The design was a nanobody (VHH) directed at the S4 RNA-binding domain of small ribosomal subunit protein uS4 from Clostridioides difficile. All structures, and the effect of every sequence change, were computed rather than measured. Residues are numbered sequentially along each chain, not by an antibody scheme.

Target sequence: RRLDNVVYRMGLASSRKEARQLVTHGHFTLNGNKVDIPSLIVKVGDVIEVKEKSRSSAKFKNLVEVN

Starting design: QVQLQESGGGLVQAGGSLRLSCAASGTSSTVLADGWYRQAPGKQREWVAGIDSGDILLYADFVKGRFTISRDNAKNTVFLQMNSLKPEDTAVYYCNRDVRDRGEEYLPWGKGTQVTVSS

The two are predicted to dock like this:
């Protein structure tokens, strides 16, 4: 499973293209090490961290309160 | 229609722990990921942690190992174990499920569960 696809599936980016850009710009670490390769294969047990800037740029779906 | 119910919040002293639960119910669909978010008064909602369909875990860097996301597929429930809580963790915590392949643009947010950390 590619790191950029994981970023996209998590809703941290609104498109796969944006997800690739976030990764190449160094917004993530893998097991404590900075990573910038979108095609990096991640596996169960890996710990991925997201820098504050990337979190604030993620597309939140709808902020509308549930009725 | 999928519905999400957050629970487990409360008032806790700094350094304490809470475990949040997000129970999902309703018509099933293909799940891409589950996530936890939080929103403090006057601030934008921020992403905290996520777990995808392949059990890949992601955390915001401010978590710094204090929170652990997990999922129990048999109970259709996602958890956030929060340890070493700090006053700045005070917020309403929401879960959300990404099911983008249903043709619906977005699932509604739940009401959230309040977490208050006193010093």
């Amino acid at each position: 499973r590619r790191l950029d696809n994981v970023v996209y599936r998590m809703g941290l980016a609104s498109s796969r293209k944006e997800a690739r850009q976030l990764v190449t710009h160094g917004h993530f670490t893998l097991n404590g090490n900075k990573v910038d390769i979108p095609s990096l294969i991640v596996k169960v047990g890996d710990v991925i961290e997201v820098k504050e800037k990337s979190r604030s740029s993620a597309k939140f779906k709808n902020l509308v309160e549930v009725n | 229609q999928v519905q999400l119910q957050e629970s487990g919040g409360g008032l806790v002293q700094a350094g304490g722990s809470l475990r949040l639960s997000c129970a999902a119910s309703g018509t099933s669909s293909t799940v891409l990921a589950d996530g936890w978010y939080r929103q403090a008064p006057g601030k934008q909602r921020e992403w905290v942690a996520g777990i995808d369909s392949g059990d890949i875990l992601l955390y915001a860097d401010f978590v710094k190992g204090r929170f652990t996301i997990s999922r129990d597929n048999a109970k259709n429930t996602v958890f956030l174990q929060m340890n070493s809580l700090k006053p700045e963790d005070t917020a309403v915590y929401y879960c959300n499920r990404d099911v983008r392949d249903r043709g619906e643009e977005y699932l509604p947010w739940g009401k959230g569960t309040q977490v208050t950390v006193s010093s």

The nanobody sat on the target mainly through CDR2 and the adjoining framework. Its Y59 and D61 formed backbone hydrogen bonds with the target strand spanning I48 to V50. Binder I56, L58 and W47 covered a hydrophobic surface that included target V6, M10, L12, V42 and I48, while binder D52 and D61 formed salt bridges with target R1 and R55, respectively. Each design below was compared with its parent sequence, the best one found up to that point.

## Design 1: G50P and R97Y

The G50P/R97Y variant was predicted to be a much weaker binder than the parent sequence. Binder G50, in CDR2, had grazed target M10, while R97, in CDR3, had no stable contact. The variant could not be placed reliably. Proline may have distorted the backbone, although the tyrosine could also have contributed.

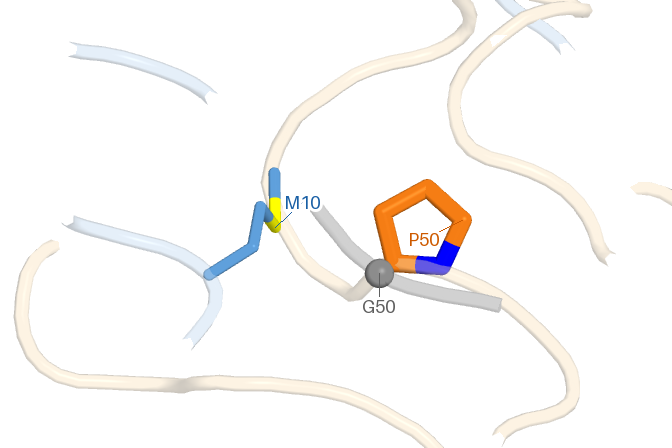
G50P near target M10, with the variant laid onto the parent pose (old side chain gray, new orange, target residues blue). In every panel, a dashed line is a polar contact in that particular model; the text counts only contacts that most of the models share.

## Design 2: L57F and Y59N

Against the parent sequence, L57F with Y59N likely lost on binding. Binder residue 57 still only brushed target D46 and I48, and N59 kept the backbone hydrogen bonds to target I48 and V50. These unchanged contacts did not explain the decline.

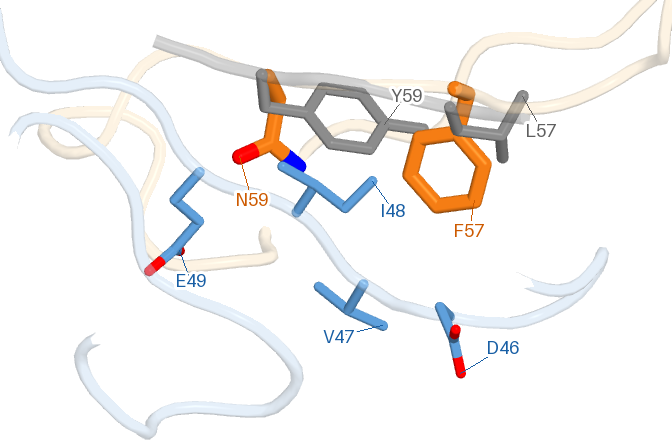
Y59N and L57F beside target D46, V47, I48 and E49.

## Design 3: L58I and D98L

The modelled interaction of the L58I/D98L variant gained strength over the parent sequence. Binder L58 had packed against target V6, M10 and I48; isoleucine exchanged V6 for L12 and V50, perhaps fitting this hydrophobic patch better. In CDR3, L98 lay lightly against target R9, which gained a hydrogen bond from binder S53. Neither substitution could be credited alone, and both were carried forward.

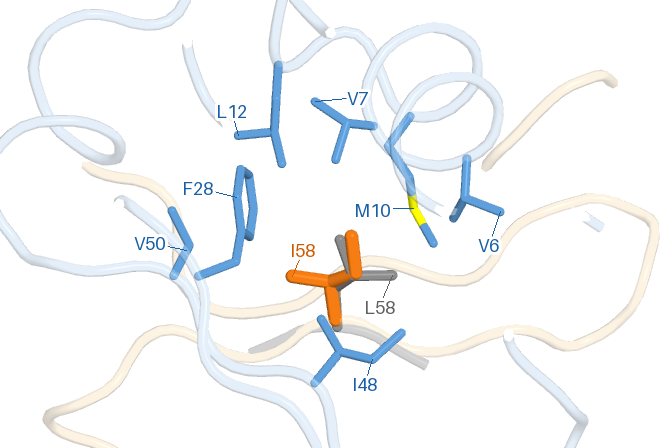
L58I among target V6, M10, L12, I48 and V50.

## Design 4: D55G and Y106H

Swapping in D55G and Y106H was expected to leave an equally good binder. Binder residue 55 remained marginal to target V44, and neither side chain at 106 engaged the target consistently. The hydrogen bond from binder S53 to target R9 disappeared without evident cost. The parent sequence was retained.

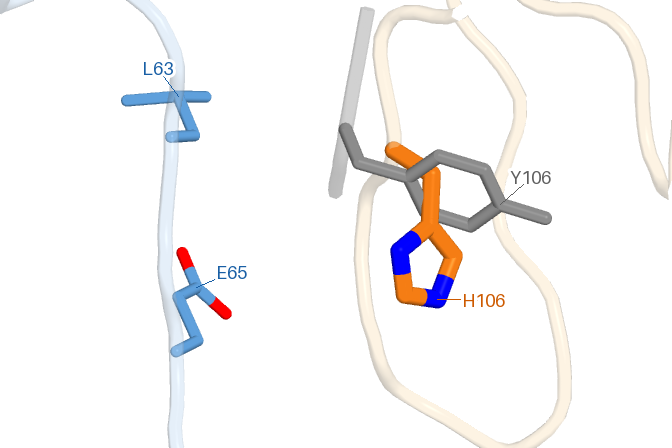
Y106H with target L63 and E65.

## Design 5: G50E and G54T

G50E with G54T was predicted to strongly disfavor complex formation. The two CDR2 glycines had made slight contact, G50 with target M10 and G54 with target R1 and V44, and no dependable pose emerged without them. A carboxylate crowded against the nonpolar methionine was a plausible cause.

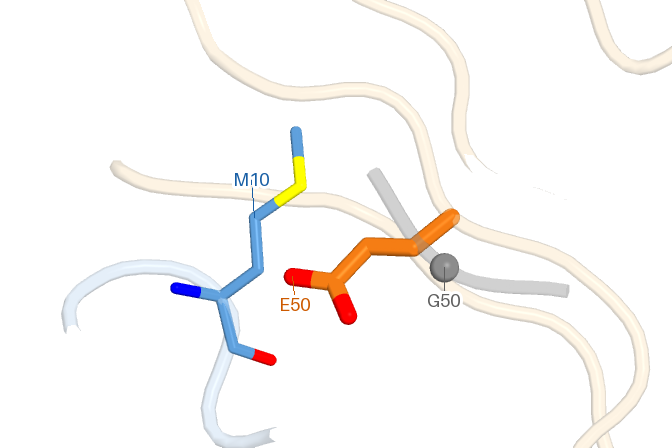
G50E beside target M10.

## Design 6: I58E and Y59P

The I58E/Y59P variant was expected to come out far behind the parent sequence, and its position on the target was unresolved. Glutamate put a charge where isoleucine had covered target M10, L12, I48 and V50. Proline lacks the amide hydrogen used in strand pairing, so either substitution could have disrupted the interface.

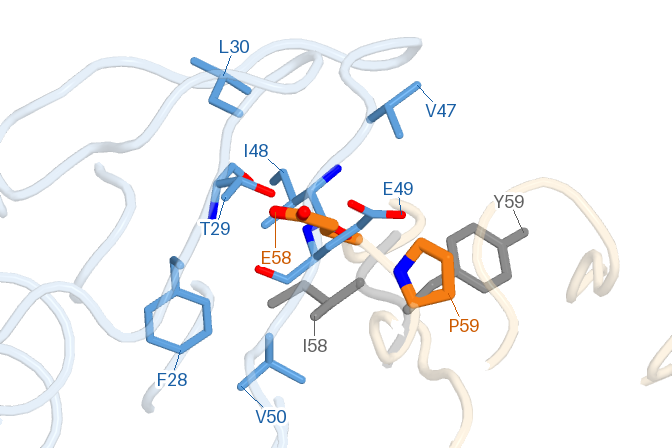
I58E and Y59P near target F28, I48 and V50, with the variant laid onto the parent pose.

## Design 7: D55E and I56T

Set against the parent sequence, the D55E/I56T variant was a much weaker binder in the prediction. Binder E55 remained peripheral, near target G45. T56 hydrogen-bonded to target R1 and kept the isoleucine's contacts with V6 and V42, but lost those with K43 and V44. Reduced hydrophobic coverage probably outweighed the new bond and the strand contacts gained by binder L57 and Y59.

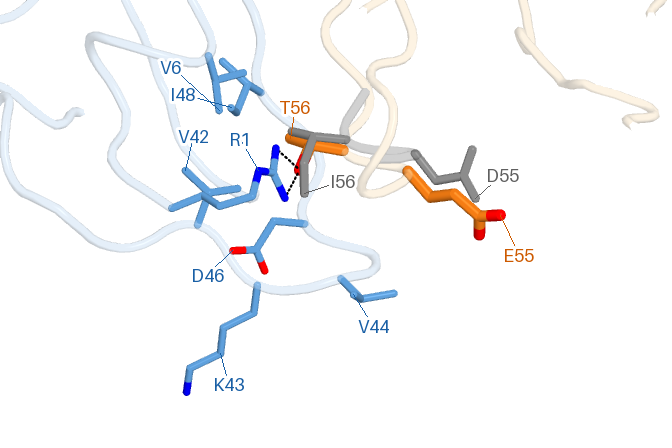
I56T and D55E with target R1, V6, V42, K43 and V44.

## Design 8: G54A and Y106P

G54A with Y106P likely tied with the parent sequence on binding. Binder A54, like glycine, scarcely reached target R1 and V44. P106 gained packing against target L63, while binder S53 lost its bond to target R9. Neither substitution was kept.

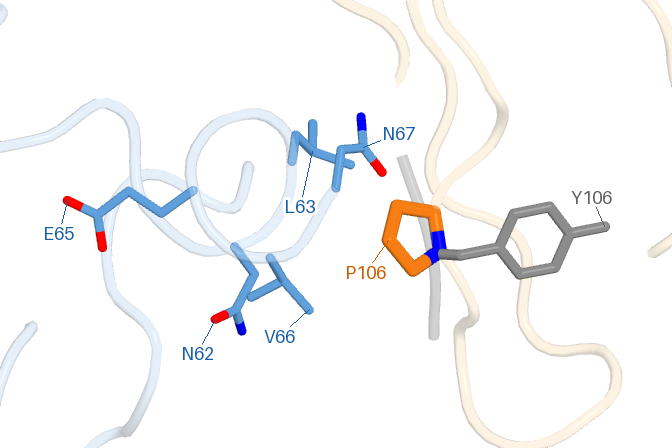
Y106P near target L63, E65 and V66.

## Design 9: I51L and G54V

The computed interaction of the I51L/G54V variant lost strength against the parent sequence. Both positions stayed at the margin, 51 by target M10 and 54 by target R1 and V44. However, binder I56 lost its packing on target K43 and V44, and S53 its hydrogen bond, suggesting an indirect disturbance of CDR2.

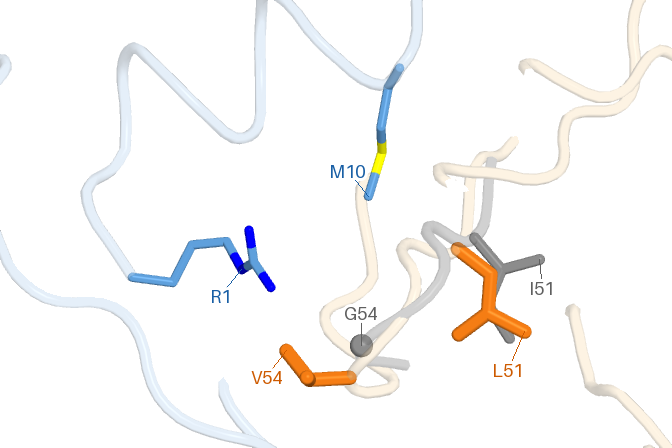
G54V and I51L near target R1 and M10.

## Design 10: D52S and S53G

Introducing D52S and S53G was predicted to leave a weaker binder. Binder S52 lost the aspartate's salt bridge to target R1 and most of its contact with M10, while G53 could not hydrogen-bond to target R9. Since that bond had also vanished in designs that tied, the salt bridge seemed the more important loss.

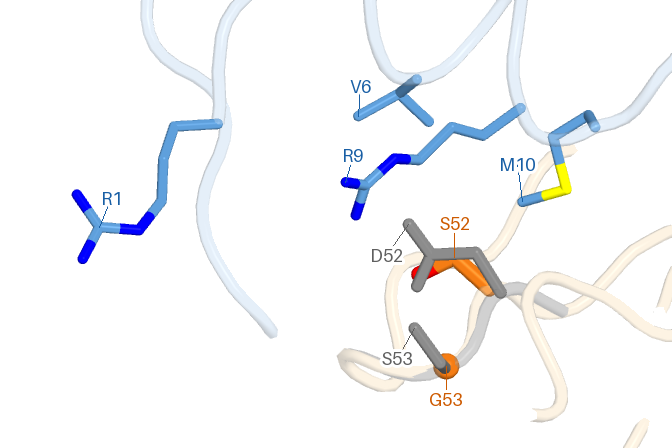
D52S and S53G with target R1, V6, R9 and M10.

## Design 11: A33V and G54Y

A33V with G54Y likely left complex formation unaffected. In CDR1, valine rested on target M10 as alanine had. Binder Y54 added packing against target R1, but S53 lost its bond to target R9. Position 54 thus appeared able to accommodate a large ring, and the parent sequence stood.

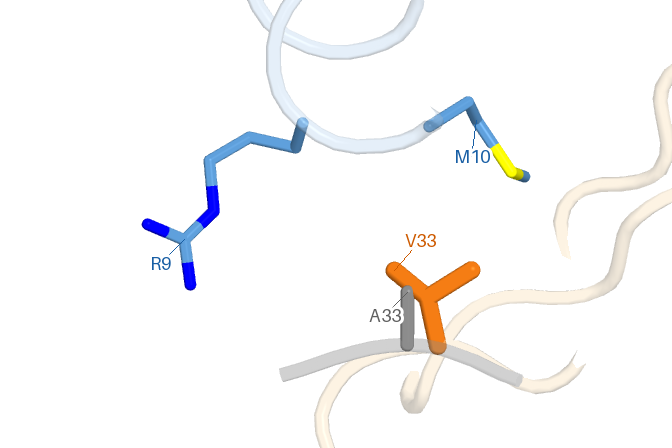
A33V beside target R9 and M10.

## Design 12: A33G and L107R

The A33G/L107R variant was predicted to finish ahead of the parent sequence. Binder G33 gave up packing on target M10 and only skimmed R9. In CDR3, L107 had lain against target F60 and V64, whereas the long, hydrogen-donating arginine reached the backbone of target Y8. Binder Y37 also gained a hydrogen bond to the backbone of target G11, and binder L32 packed on target R9. This new network may have explained the gain, and both substitutions were carried forward.

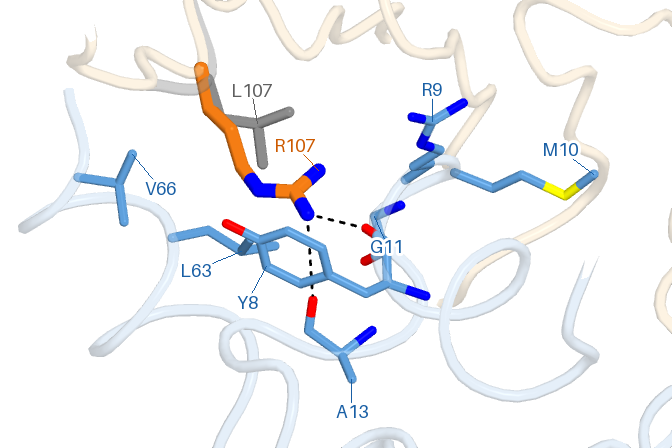
L107R near target Y8, G11 and L63, with the old binder laid onto the new pose.

## Design 13: S53N and R107W

The S53N/R107W variant was modelled as a weaker binder than its parent sequence. Binder N53 hydrogen-bonded to target R1 as well as R9. W107 packed on target Y8 but lacked the arginine's bond to its backbone, and binder Y37 lost packing on target G11. These losses may have exceeded the gain.

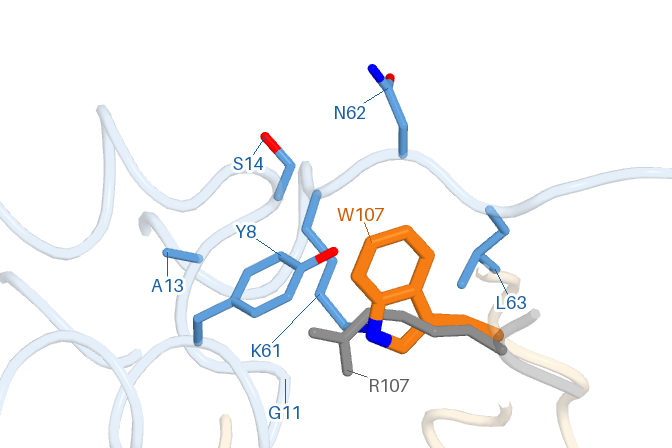
R107W near target Y8, G11 and L63.

## Design 14: D34W and Y106N

Against the parent sequence, D34W with Y106N likely drew level on binding. Binder W34 lost the aspartate's faint contacts with target R9 and M10, while N106 reached target V64. The pose shifted, exchanging binder Y37's contacts with target G11 for packing elsewhere, including binder I58 on target L12. Neither substitution was adopted.

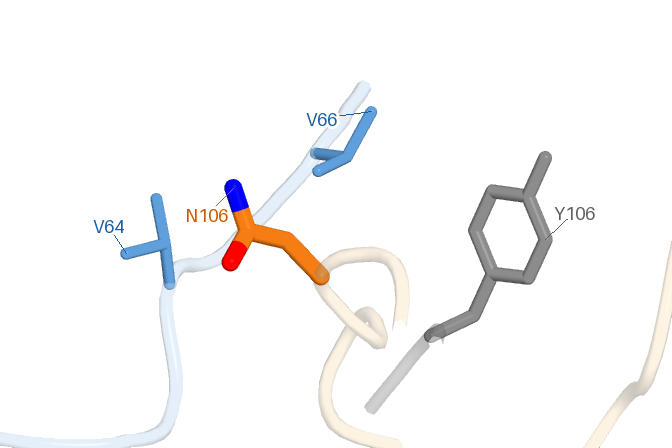
Y106N near target V64 and V66, with the old binder laid onto the new pose.

## Design 15: S53G and R107Y

The predicted interaction of the S53G/R107Y variant fell below that of the parent sequence. Binder G53 lost the hydrogen bond to target R9. Y107 preserved the bond to the target Y8 backbone and packed on target G11, which binder Y37 no longer did. That backbone bond alone therefore seemed insufficient.

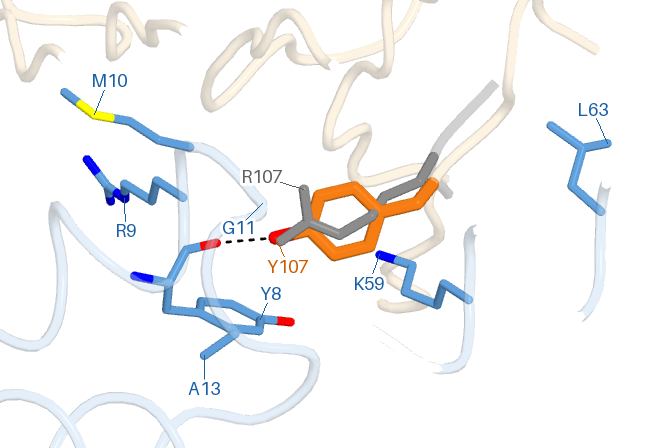
R107Y with target Y8, R9, M10 and G11.

## Design 16: D34I and Y59K

Swapping in D34I and Y59K was expected to weaken binding. Binder I34 stayed marginal to target R9 and M10, and K59 retained the strand pairing, although nearby packing rearranged. The direct contacts offered no explanation. Every replacement of Y59 had accompanied a decline, hinting that its ring supported the binder's local structure.

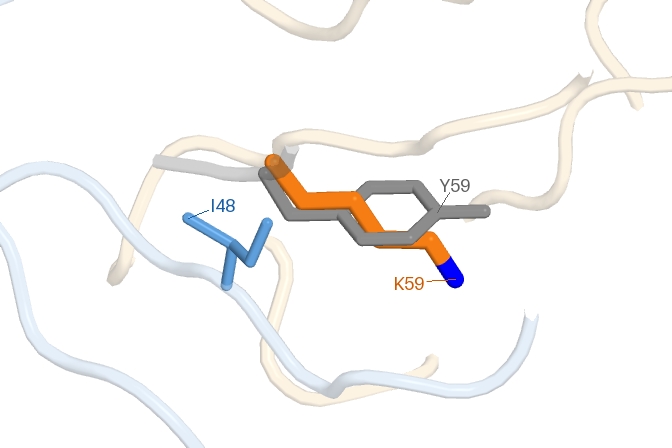
Y59K beside target I48.

## Design 17: G54Q and L57R

G54Q with L57R likely disfavored complex formation. Binder Q54 gained a hydrogen bond and packing with target R1, while R57, like leucine, only brushed target M10, D46 and I48. Binder D52 lost contact with target V6. A charge beside the hydrophobic patch may have been unfavorable, but the cause remained uncertain.

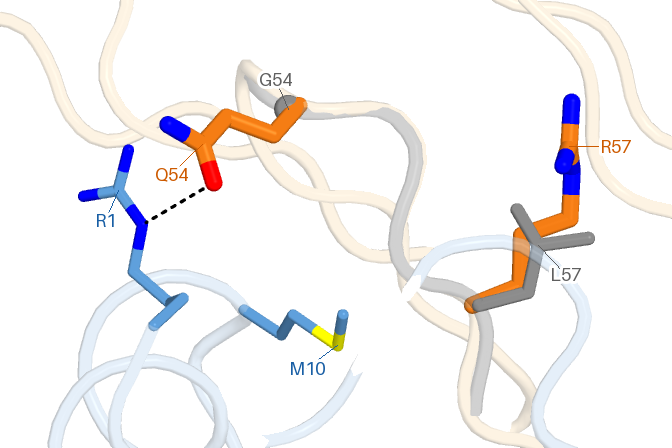
G54Q and L57R with target R1 and M10.

## Design 18: G33R and L57I

The G33R/L57I variant was expected to come out level with the parent sequence. Binder R33 packed on target R9 and M10 and hydrogen-bonded to the R9 backbone, while I57 remained peripheral. The loss of binder L32's contact with target R9, and Y37's with target G11, apparently offset these gains. The parent sequence was kept.

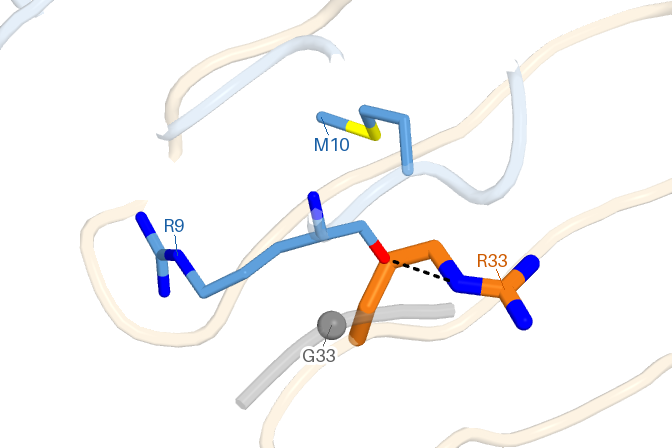
G33R against target R9 and M10.

## Design 19: G50M and E105D

The G50M/E105D variant was predicted to bind far more weakly than the parent sequence. Binder M50 packed on target M10 and L12, but the pose shifted, and binder Y37 and W47 lost their hydrogen bonds to the target backbone. The shorter D105 lost the glutamate's hydrogen bond to target Y8 and salt bridge to target R16. Both added bulk and reduced reach may have contributed.

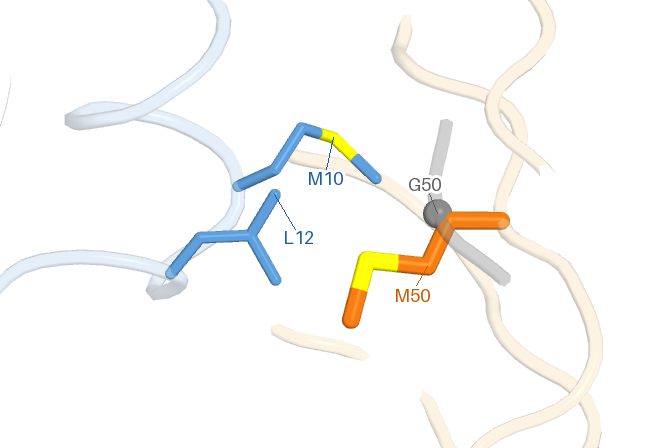
G50M against target M10 and L12.

## What the predictions favored

Design 12 was the best overall, carrying A33G, L58I, D98L and L107R. It was predicted to bind far better than the starting design, with moderate confidence in the interface.

Final sequence: QVQLQESGGGLVQAGGSLRLSCAASGTSSTVLGDGWYRQAPGKQREWVAGIDSGDILIYADFVKGRFTISRDNAKNTVFLQMNSLKPEDTAVYYCNRLVRDRGEEYRPWGKGTQVTVSS

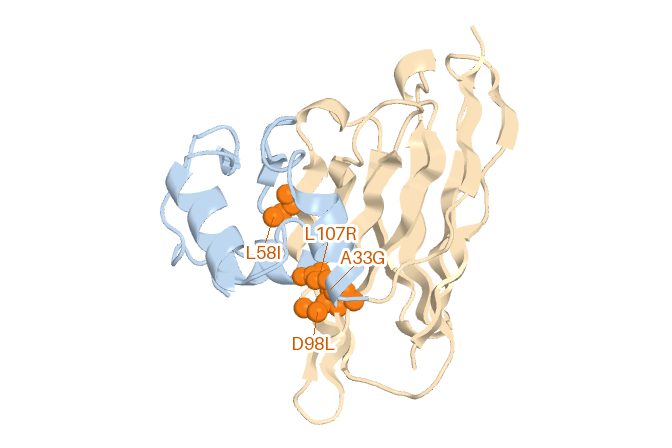
The final complex, with the target pale blue, the binder pale orange and the substituted side chains as orange spheres.

The predictions favored a binder that paired with the target's I48–V50 strand through the backbones of Y59 and D61, and covered the surface around target V6, M10, V42 and I48 with hydrophobic side chains, here I56 and I58. Around this core, they favored acids at binder 52 and 105 facing target R1 and R16, serine at 53 beside target R9, and hydrogen bonds from binder Y37, W47 and R107 to the backbone of target G11, M10 and Y8, respectively.

Binder positions 33 and 106 tolerated varied side chains. The substitutions to avoid were any at G50 or Y59, and polar residues at 56 or 58. Because substitutions always came in pairs, these preferences remained inferences.